Side-chain swaps in a nanobody against serine acetyltransferase

Target, serine acetyltransferase from the Terrabacteria group: MSHRGAVIINPKTVIGDNINIATGVTIGQTNRGEKQGCPVIGNRVWIGTNAVIVGKITIGDDVLIAPNSYVNVDIPSHSVVVGNPAKIMPRENATEGYINNIV

Starting nanobody, numbered sequentially along its chain: QVQLQESGGGLVQPGGSLRLSCAASGDTFNIFSVGWYRQAPGHQRELVAVKMRDGIAYYTESVKGRFTISRDNARKMVYLQMNSLKPEDTAVYYCNAEARIPDGGYPRPESYWGQGTQVTVSS

Co-folded model of the target and the binder:
Amino acid sequence: MSHRGAVIINPKTVIGDNINIATGVTIGQTNRGEKQGCPVIGNRVWIGTNAVIVGKITIGDDVLIAPNSYVNVDIPSHSVVVGNPAKIMPRENATEGYINNIV
Amino acid sequence: QVQLQESGGGLVQPGGSLRLSCAASGDTFNIFSVGWYRQAPGHQRELVAVKMRDGIAYYTESVKGRFTISRDNARKMVYLQMNSLKPEDTAVYYCNAEARIPDGGYPRPESYWGQGTQVTVSS
């Protein structure tokens, strides 16, 4: 079932290691304004179903992006991100238990 | 690259206040967030506060309402004002900056750290 609700990623996007991208996710560019460009995404980022990540923004490491989130601002490392507009909540080990963590 | 140096740590009584400073030098143009982390003995390092380039600040719950992160871009300084200090705030505090650095035609995020400054809250 991994291909229902396609994942769309602009090829200019930079994505780090240990990334989980759920179905329906869009990672794309913004074509005008101060944030014209594509996202850069760090390591250990979990991106939930139908999340949208757009523009010349930087997402750090250890970030959990909840389903249906709309992200068009920079996200610091160690964050949980929810909603539209996105609410950023600092959280150490934000992706623990979500990205291939075997305890 | 970016170098960070903290200052302002020390010993303070419960209920007291302390202001930490972090001087940034080097190529600071691409920094998109600045922040403070802390690590107490026997614990993992934890985020305390972060301030984004757009000016929005975020805080961990245990310090919300007591700590304020601020930034002086002209002086390349980051500050953490710590009020109503508690013994559980005792830790080494680290300044952090995150930057979007070009690499081979594609930018990538990088993180920079200071050496830390000790804060001790004790009666």

All structures and binding outcomes here are computed predictions, untested by experiment.

1. Q: Binder Tyr58 contacts target Ile88 and Pro90, and binder Tyr59 grazes the latter. The binder's CDR3 residues Pro107 and Pro109 together cover target Val14, Val40, Gly42 and Thr58. Would you keep or drop a mutant swapping tyrosine 58 to histidine, tyrosine 59 to serine, proline 107 to threonine and proline 109 to asparagine?
A: Drop it; predicted binding suffers greatly. No reliable pose emerges. Polar replacements may suit these largely nonpolar patches poorly, though no single swap can be blamed.

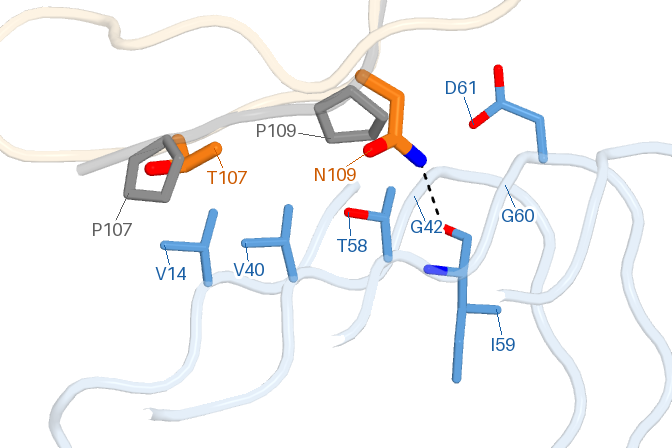
Proline 109 to asparagine and proline 107 to threonine near target Val14, Val40 and Thr58, with old side chains gray, new ones orange and target residues blue. Here and below, any dashes link polar atoms that lie close in one sampled model; the discussion ignores those that don't recur across predictions.

2. Q: In CDR3, binder Arg100 hydrogen-bonds to target Thr58 and the backbone of Cys38 and Ile57, and rests against target Val40. How should swapping arginine 100 to phenylalanine rank against the running best?
A: Far below it in predicted binding. The mutant cannot be placed confidently, probably because phenylalanine's ring cannot supply arginine's hydrogen bonds.

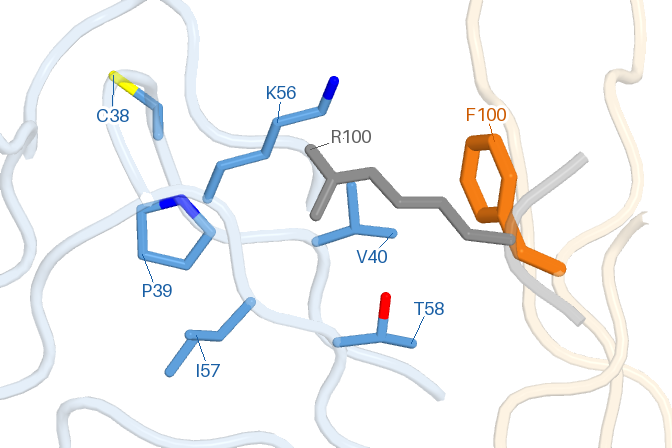
Arginine 100 to phenylalanine near target Cys38, Ile57 and Thr58.

3. Q: In CDR1, binder Phe32 lies against target Thr58 and Asp74. Does swapping phenylalanine 32 to isoleucine leave binding unchanged?
A: No, predicted binding falls sharply. The pose becomes uncertain, suggesting that a branched hydrophobic side chain cannot stand in for the flat ring.

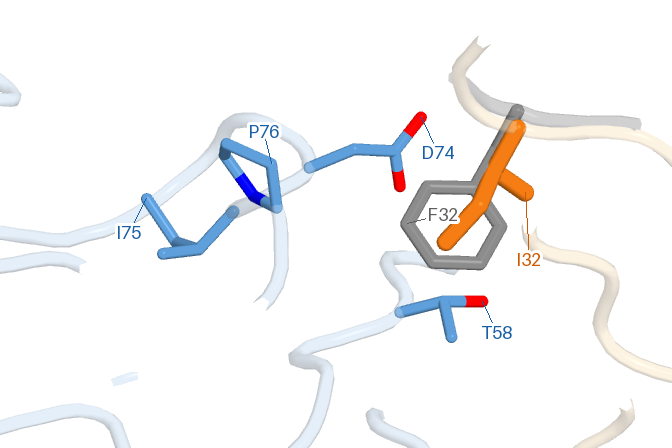
Phenylalanine 32 to isoleucine, laid onto the earlier pose, near target Thr58 and Asp74.

4. Q: Binder Phe32 touches target Thr58 and Asp74, binder Met52 touches target Asp74 and Pro76, and binder Ile56 and Gly105 make no lasting contact. Does swapping phenylalanine 32 to histidine, methionine 52 to leucine, isoleucine 56 to asparagine and glycine 105 to serine weaken or strengthen binding?
A: It greatly weakens predicted binding. No dependable pose remains. Disturbed packing around target Asp74 is plausible, but the swaps cannot be separated.

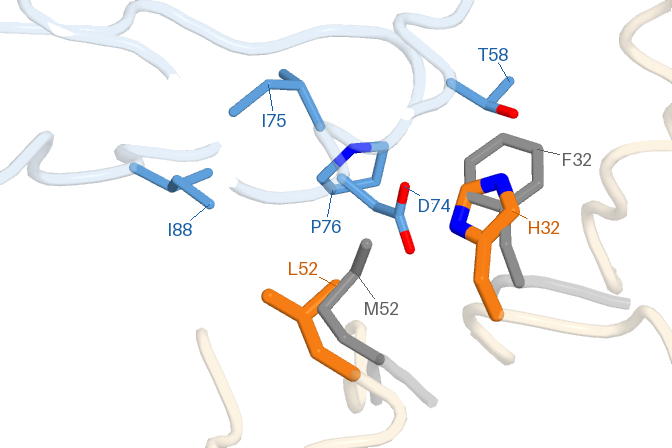
Phenylalanine 32 to histidine and methionine 52 to leucine near target Asp74 and Pro76.

5. Q: After swapping the binder's phenylalanine 32 to asparagine, replacing the ring beside target Thr58 and Asp74, how does the mutant compare with the running best?
A: It is predicted to bind far worse. Its placement is unresolved. With both a polar and an aliphatic replacement failing, the ring's broad face probably matters.

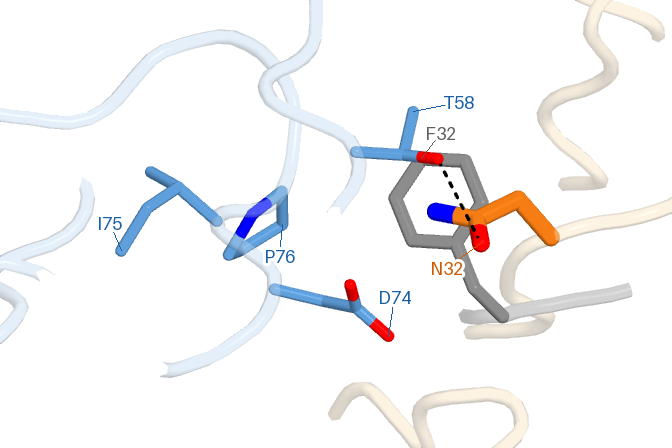
Phenylalanine 32 to asparagine near target Thr58 and Asp74.

6. Q: Binder Glu110, in CDR3, has no consistent target contact. Would you keep or drop the swap of glutamate 110 to alanine?
A: Keep it; predicted binding improves, making this the running best. Alanine makes no consistent contact either, so contacts do not explain the gain.

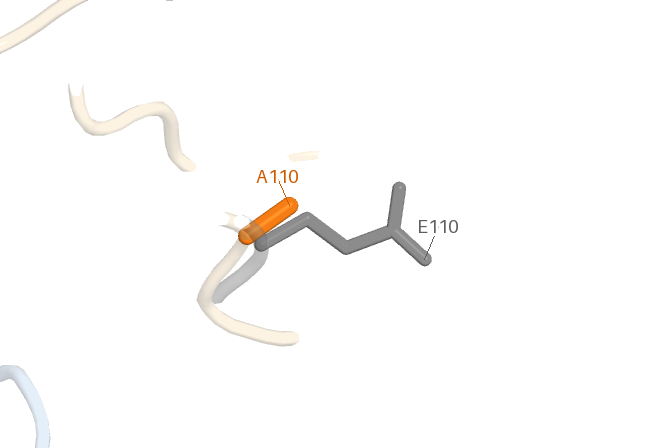
Glutamate 110 to alanine, with no target residue close enough to draw.

7. Q: Binder Ser33 grazes target Pro76, while binder Ile56 and Pro102 lack steady partners. How should swapping serine 33 to alanine, isoleucine 56 to asparagine and proline 102 to threonine rank against the running best?
A: Above it in predicted binding, so all three carry forward. Contacts at these positions stay the same, leaving the cause unclear.

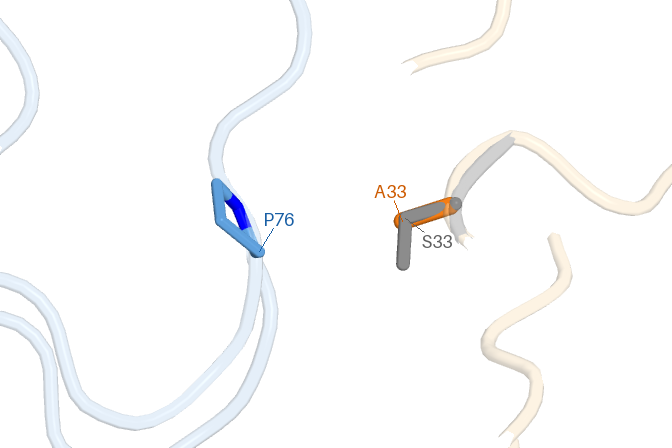
Serine 33 to alanine near target Pro76.

8. Q: Binder Ala33, in CDR1, lightly brushes target Pro76. Does swapping alanine 33 to proline leave binding unchanged?
A: No, predicted binding drops steeply. No convincing pose is found. Proline restricts the backbone and removes its amide hydrogen, which may displace the neighboring binder Phe32.

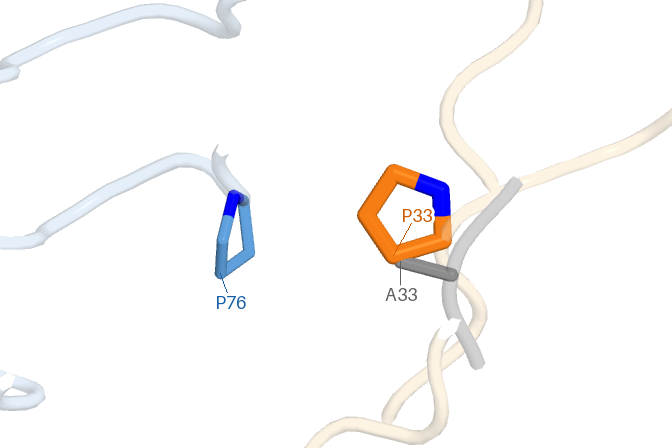
Alanine 33 to proline near target Pro76.

9. Q: Binder Phe32 meets target Thr58 and Asp74, and binder Tyr58 meets target Ile88 and Pro90. Binder Glu98 hydrogen-bonds to target Ser77, and binder Tyr106 grazes target Val14. Does swapping phenylalanine 32 to tyrosine, tyrosine 58 to tryptophan, glutamate 98 to glutamine and tyrosine 106 to leucine weaken or strengthen binding?
A: Neither; predicted binding is about steady, and the running best stays. Tyrosine keeps the ring's contacts and glutamine the hydrogen bonds, while tryptophan retains only target Pro90 and leucine has no steady partner. Binder Arg100 loses its bond to target Cys38. Similar chemistry probably preserves enough of the interface.

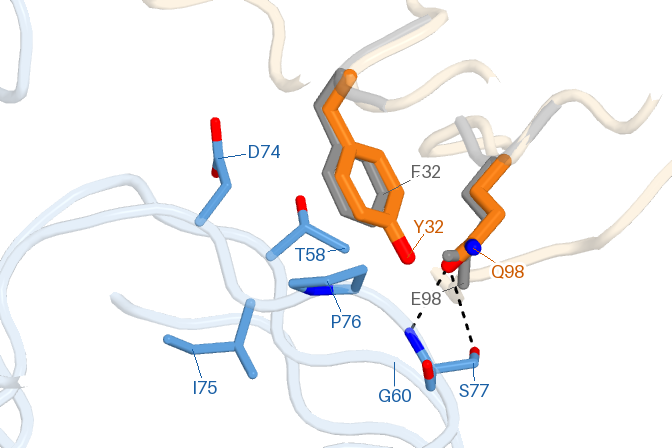
Phenylalanine 32 to tyrosine and glutamate 98 to glutamine near target Thr58, Asp74 and Ser77.

10. Q: Binder Arg100 bonds to target Cys38, Ile57 and Thr58 and leans on target Val40 and Lys56. After swapping arginine 100 to isoleucine, how does the mutant compare with the running best?
A: It is predicted to bind far worse. Isoleucine touches only target Thr58. A new salt bridge from binder Arg53 to target Asp74 apparently cannot offset the missing hydrogen bonds.

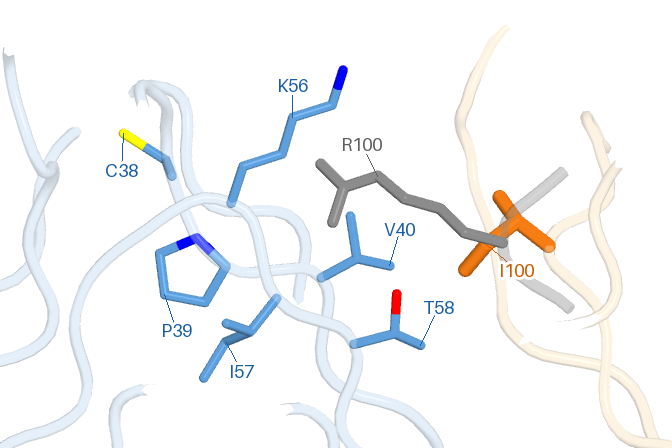
Arginine 100 to isoleucine near target Cys38, Ile57 and Thr58.

11. Q: Binder Pro109 sits against target Val40, Ile41, Gly42 and Thr58. Would you keep or drop the swap of proline 109 to leucine?
A: Drop it; predicted binding suffers. Leucine trades target Ile41 for Gly60 and keeps the other contacts, so proline's advantage may lie in holding CDR3 in shape.

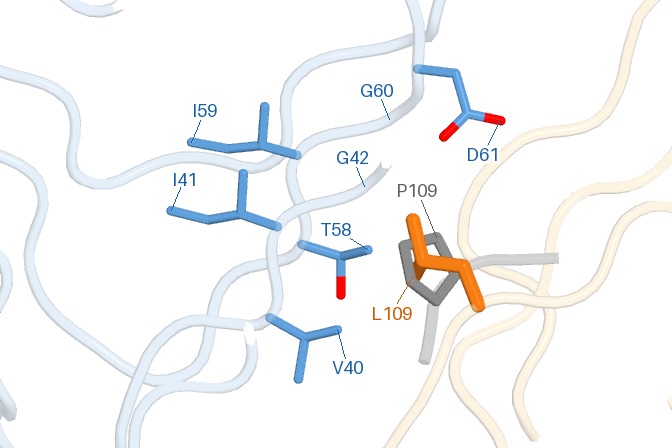
Proline 109 to leucine near target Val40, Ile41 and Gly60.

12. Q: Binder Val50, in CDR2, touches target Pro76; binder Tyr106 grazes target Val14; binder Ala57 and Ser111 lack steady contacts. How should swapping valine 50 to tryptophan, alanine 57 to glutamate, tyrosine 106 to valine and serine 111 to histidine rank against the running best?
A: Above it in predicted binding, and all four carry forward. Tryptophan spans target Pro76, Ile88 and Pro90, and histidine hydrogen-bonds to target Asp61 and Ser77; the other swaps add no contacts. Wider nonpolar coverage and the new bonds may together outweigh losses elsewhere, such as binder Tyr37 leaving target His78.

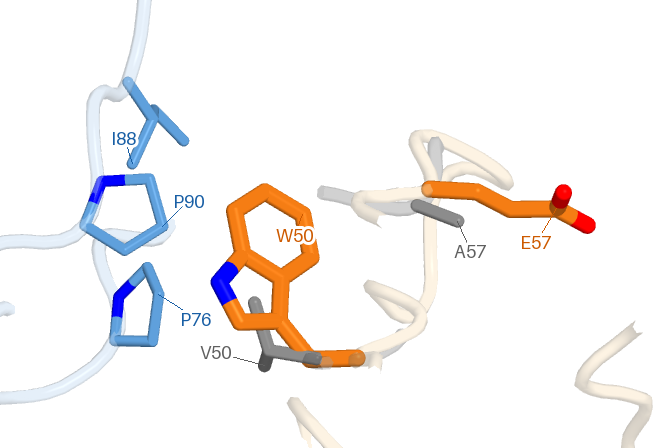
Valine 50 to tryptophan and alanine 57 to glutamate, with target Pro76, Ile88 and Pro90.

13. Q: Binder Phe32 contacts target Thr58 and Asp74, and binder Tyr58 contacts target Pro90. Binder Asp54 and Arg108 skim target Val73 and Val40, respectively. Does swapping phenylalanine 32 to leucine, aspartate 54 to tyrosine, tyrosine 58 to threonine and arginine 108 to tyrosine leave binding unchanged?
A: No, predicted binding falls sharply. There is no trustworthy pose. Losing the Phe32 ring is a likely contributor, given the earlier single swaps.

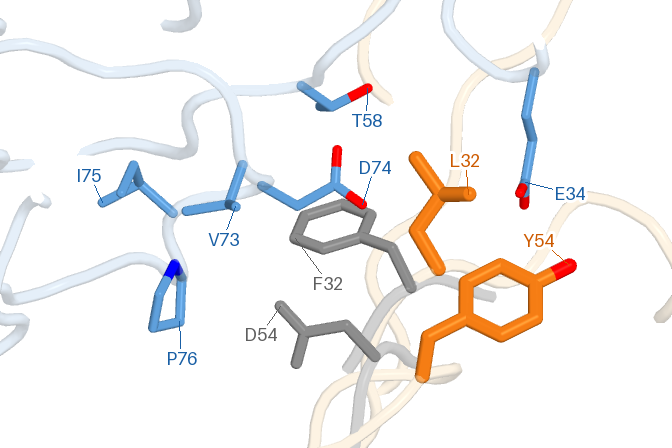
Phenylalanine 32 to leucine and aspartate 54 to tyrosine near target Thr58, Val73 and Asp74.

14. Q: Binder Phe32 meets target Thr58 and Asp74, binder Arg100 bonds to target Cys38, Ile57 and Thr58, and binder His111 bonds to target Asp61 and Ser77. Does swapping phenylalanine 32 to tryptophan, arginine 100 to lysine and histidine 111 to asparagine weaken or strengthen binding?
A: It weakens predicted binding. The pose shifts, tryptophan covers more surface and lysine forms a salt bridge with target Asp74, but the arginine and histidine bonds vanish. Positive charge alone seems unable to replace arginine's branched set of hydrogen-bond donors.

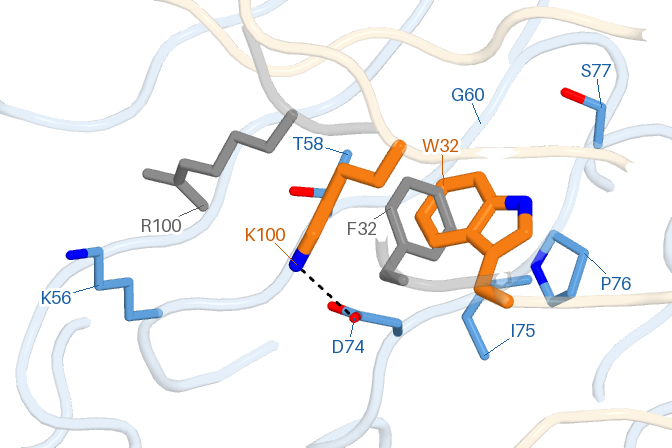
Phenylalanine 32 to tryptophan and arginine 100 to lysine near target Thr58 and Asp74.

15. Q: Binder Met52 touches target Asp74 and Pro76, while binder Arg100 and His111 hold the bonds just described. After swapping methionine 52 to histidine, arginine 100 to asparagine and histidine 111 to asparagine, how does the mutant compare with the running best?
A: It is predicted to bind far worse. Binder His52 gains a bond to the backbone of target Asp74, but binder Asn100 reaches only target Thr58, and binder Asn111 merely brushes target Ser77. The asparagines are probably too short to maintain the old bonds.

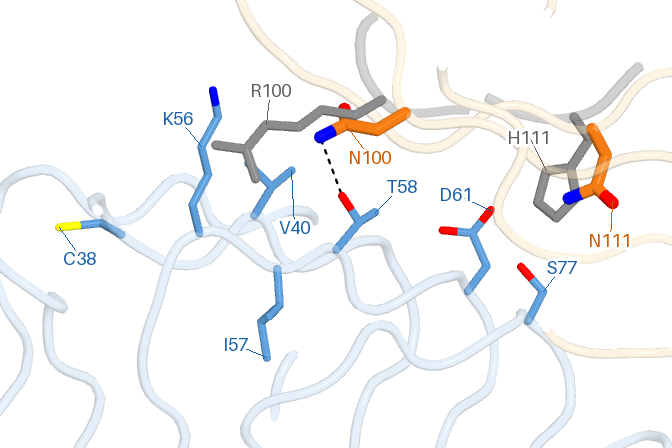
Arginine 100 to asparagine and histidine 111 to asparagine near target Thr58, Asp61 and Ser77.

16. Q: Alongside those Arg100 and His111 bonds, binder Glu98 bonds to target Ser77, and binder Pro109 contacts target Ile41, Gly42, Thr58 and Gly60. Would you keep or drop a mutant swapping glutamate 98 to lysine, arginine 100 to valine, proline 109 to glutamine and histidine 111 to asparagine?
A: Drop it; predicted binding suffers. In a shifted pose, glutamine hydrogen-bonds to target Thr58 and Ile75, perhaps partly compensating for the bonds lost at the other three positions.

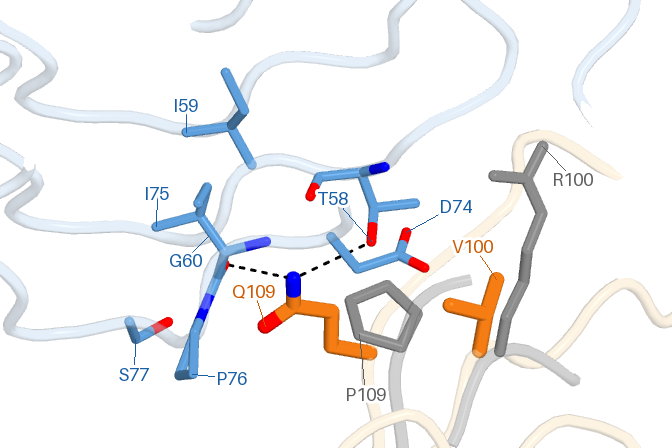
Proline 109 to glutamine and arginine 100 to valine near target Thr58 and Ile75, with the old binder laid onto the new pose.

17. Q: Binder Trp50 covers target Pro76, Ile88 and Pro90, binder Glu98 bonds to target Ser77, and binder Thr102 lacks a steady partner. How should swapping tryptophan 50 to valine, glutamate 98 to glutamine and threonine 102 to leucine rank against the running best?
A: Far below it in predicted binding. Valine scarcely reaches target Pro76, whereas glutamine keeps the bonds and leucine gains no partner. Lost tryptophan packing is the likeliest cause, though it is not tested alone.

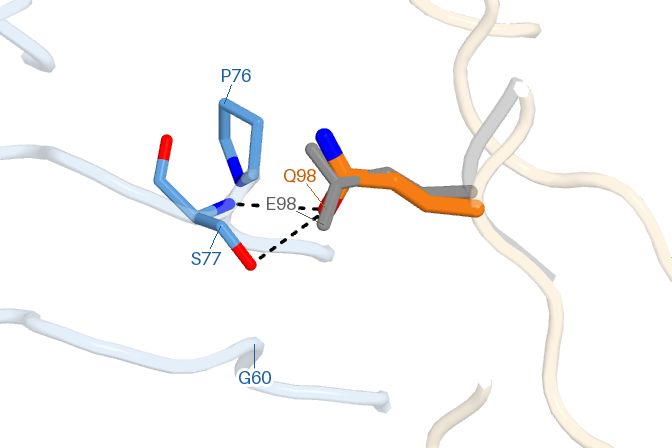
Glutamate 98 to glutamine near target Pro76 and Ser77.

The overall best is mutant 12, which combines the swaps from 6, 7 and 12. It is predicted to bind far better than the start, with moderate confidence in its interface.

Final sequence: QVQLQESGGGLVQPGGSLRLSCAASGDTFNIFAVGWYRQAPGHQRELVAWKMRDGNEYYTESVKGRFTISRDNARKMVYLQMNSLKPEDTAVYYCNAEARITDGGVPRPAHYWGQGTQVTVSS

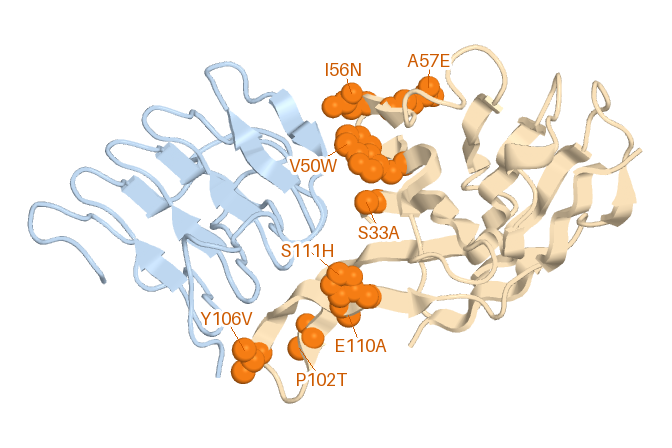
The final complex, with the target pale blue, the binder pale orange and side chains that differ from the start as orange spheres.

On this mostly loop-built site, the predictions favor binder Arg100, whose long side chain hydrogen-bonds to the target backbone, and a flat ring at binder position 32 against target Thr58 and Asp74. Phenylalanine serves there, and tyrosine appears tolerated. They also favor binder Trp50 across the target's nonpolar Pro76, Ile88 and Pro90, and binder His111 bonding to target Asp61 and Ser77, although neither benefit is isolated.

In support, binder position 98 suits glutamate or glutamine bonding to target Ser77, while the binder's Leu47, Met52, Tyr58, Pro107 and Pro109 supply packing. The predictions argue against replacing binder Arg100, putting smaller or nonaromatic side chains at 32, introducing proline at 33 or leucine at 109 and, probably, shrinking Trp50.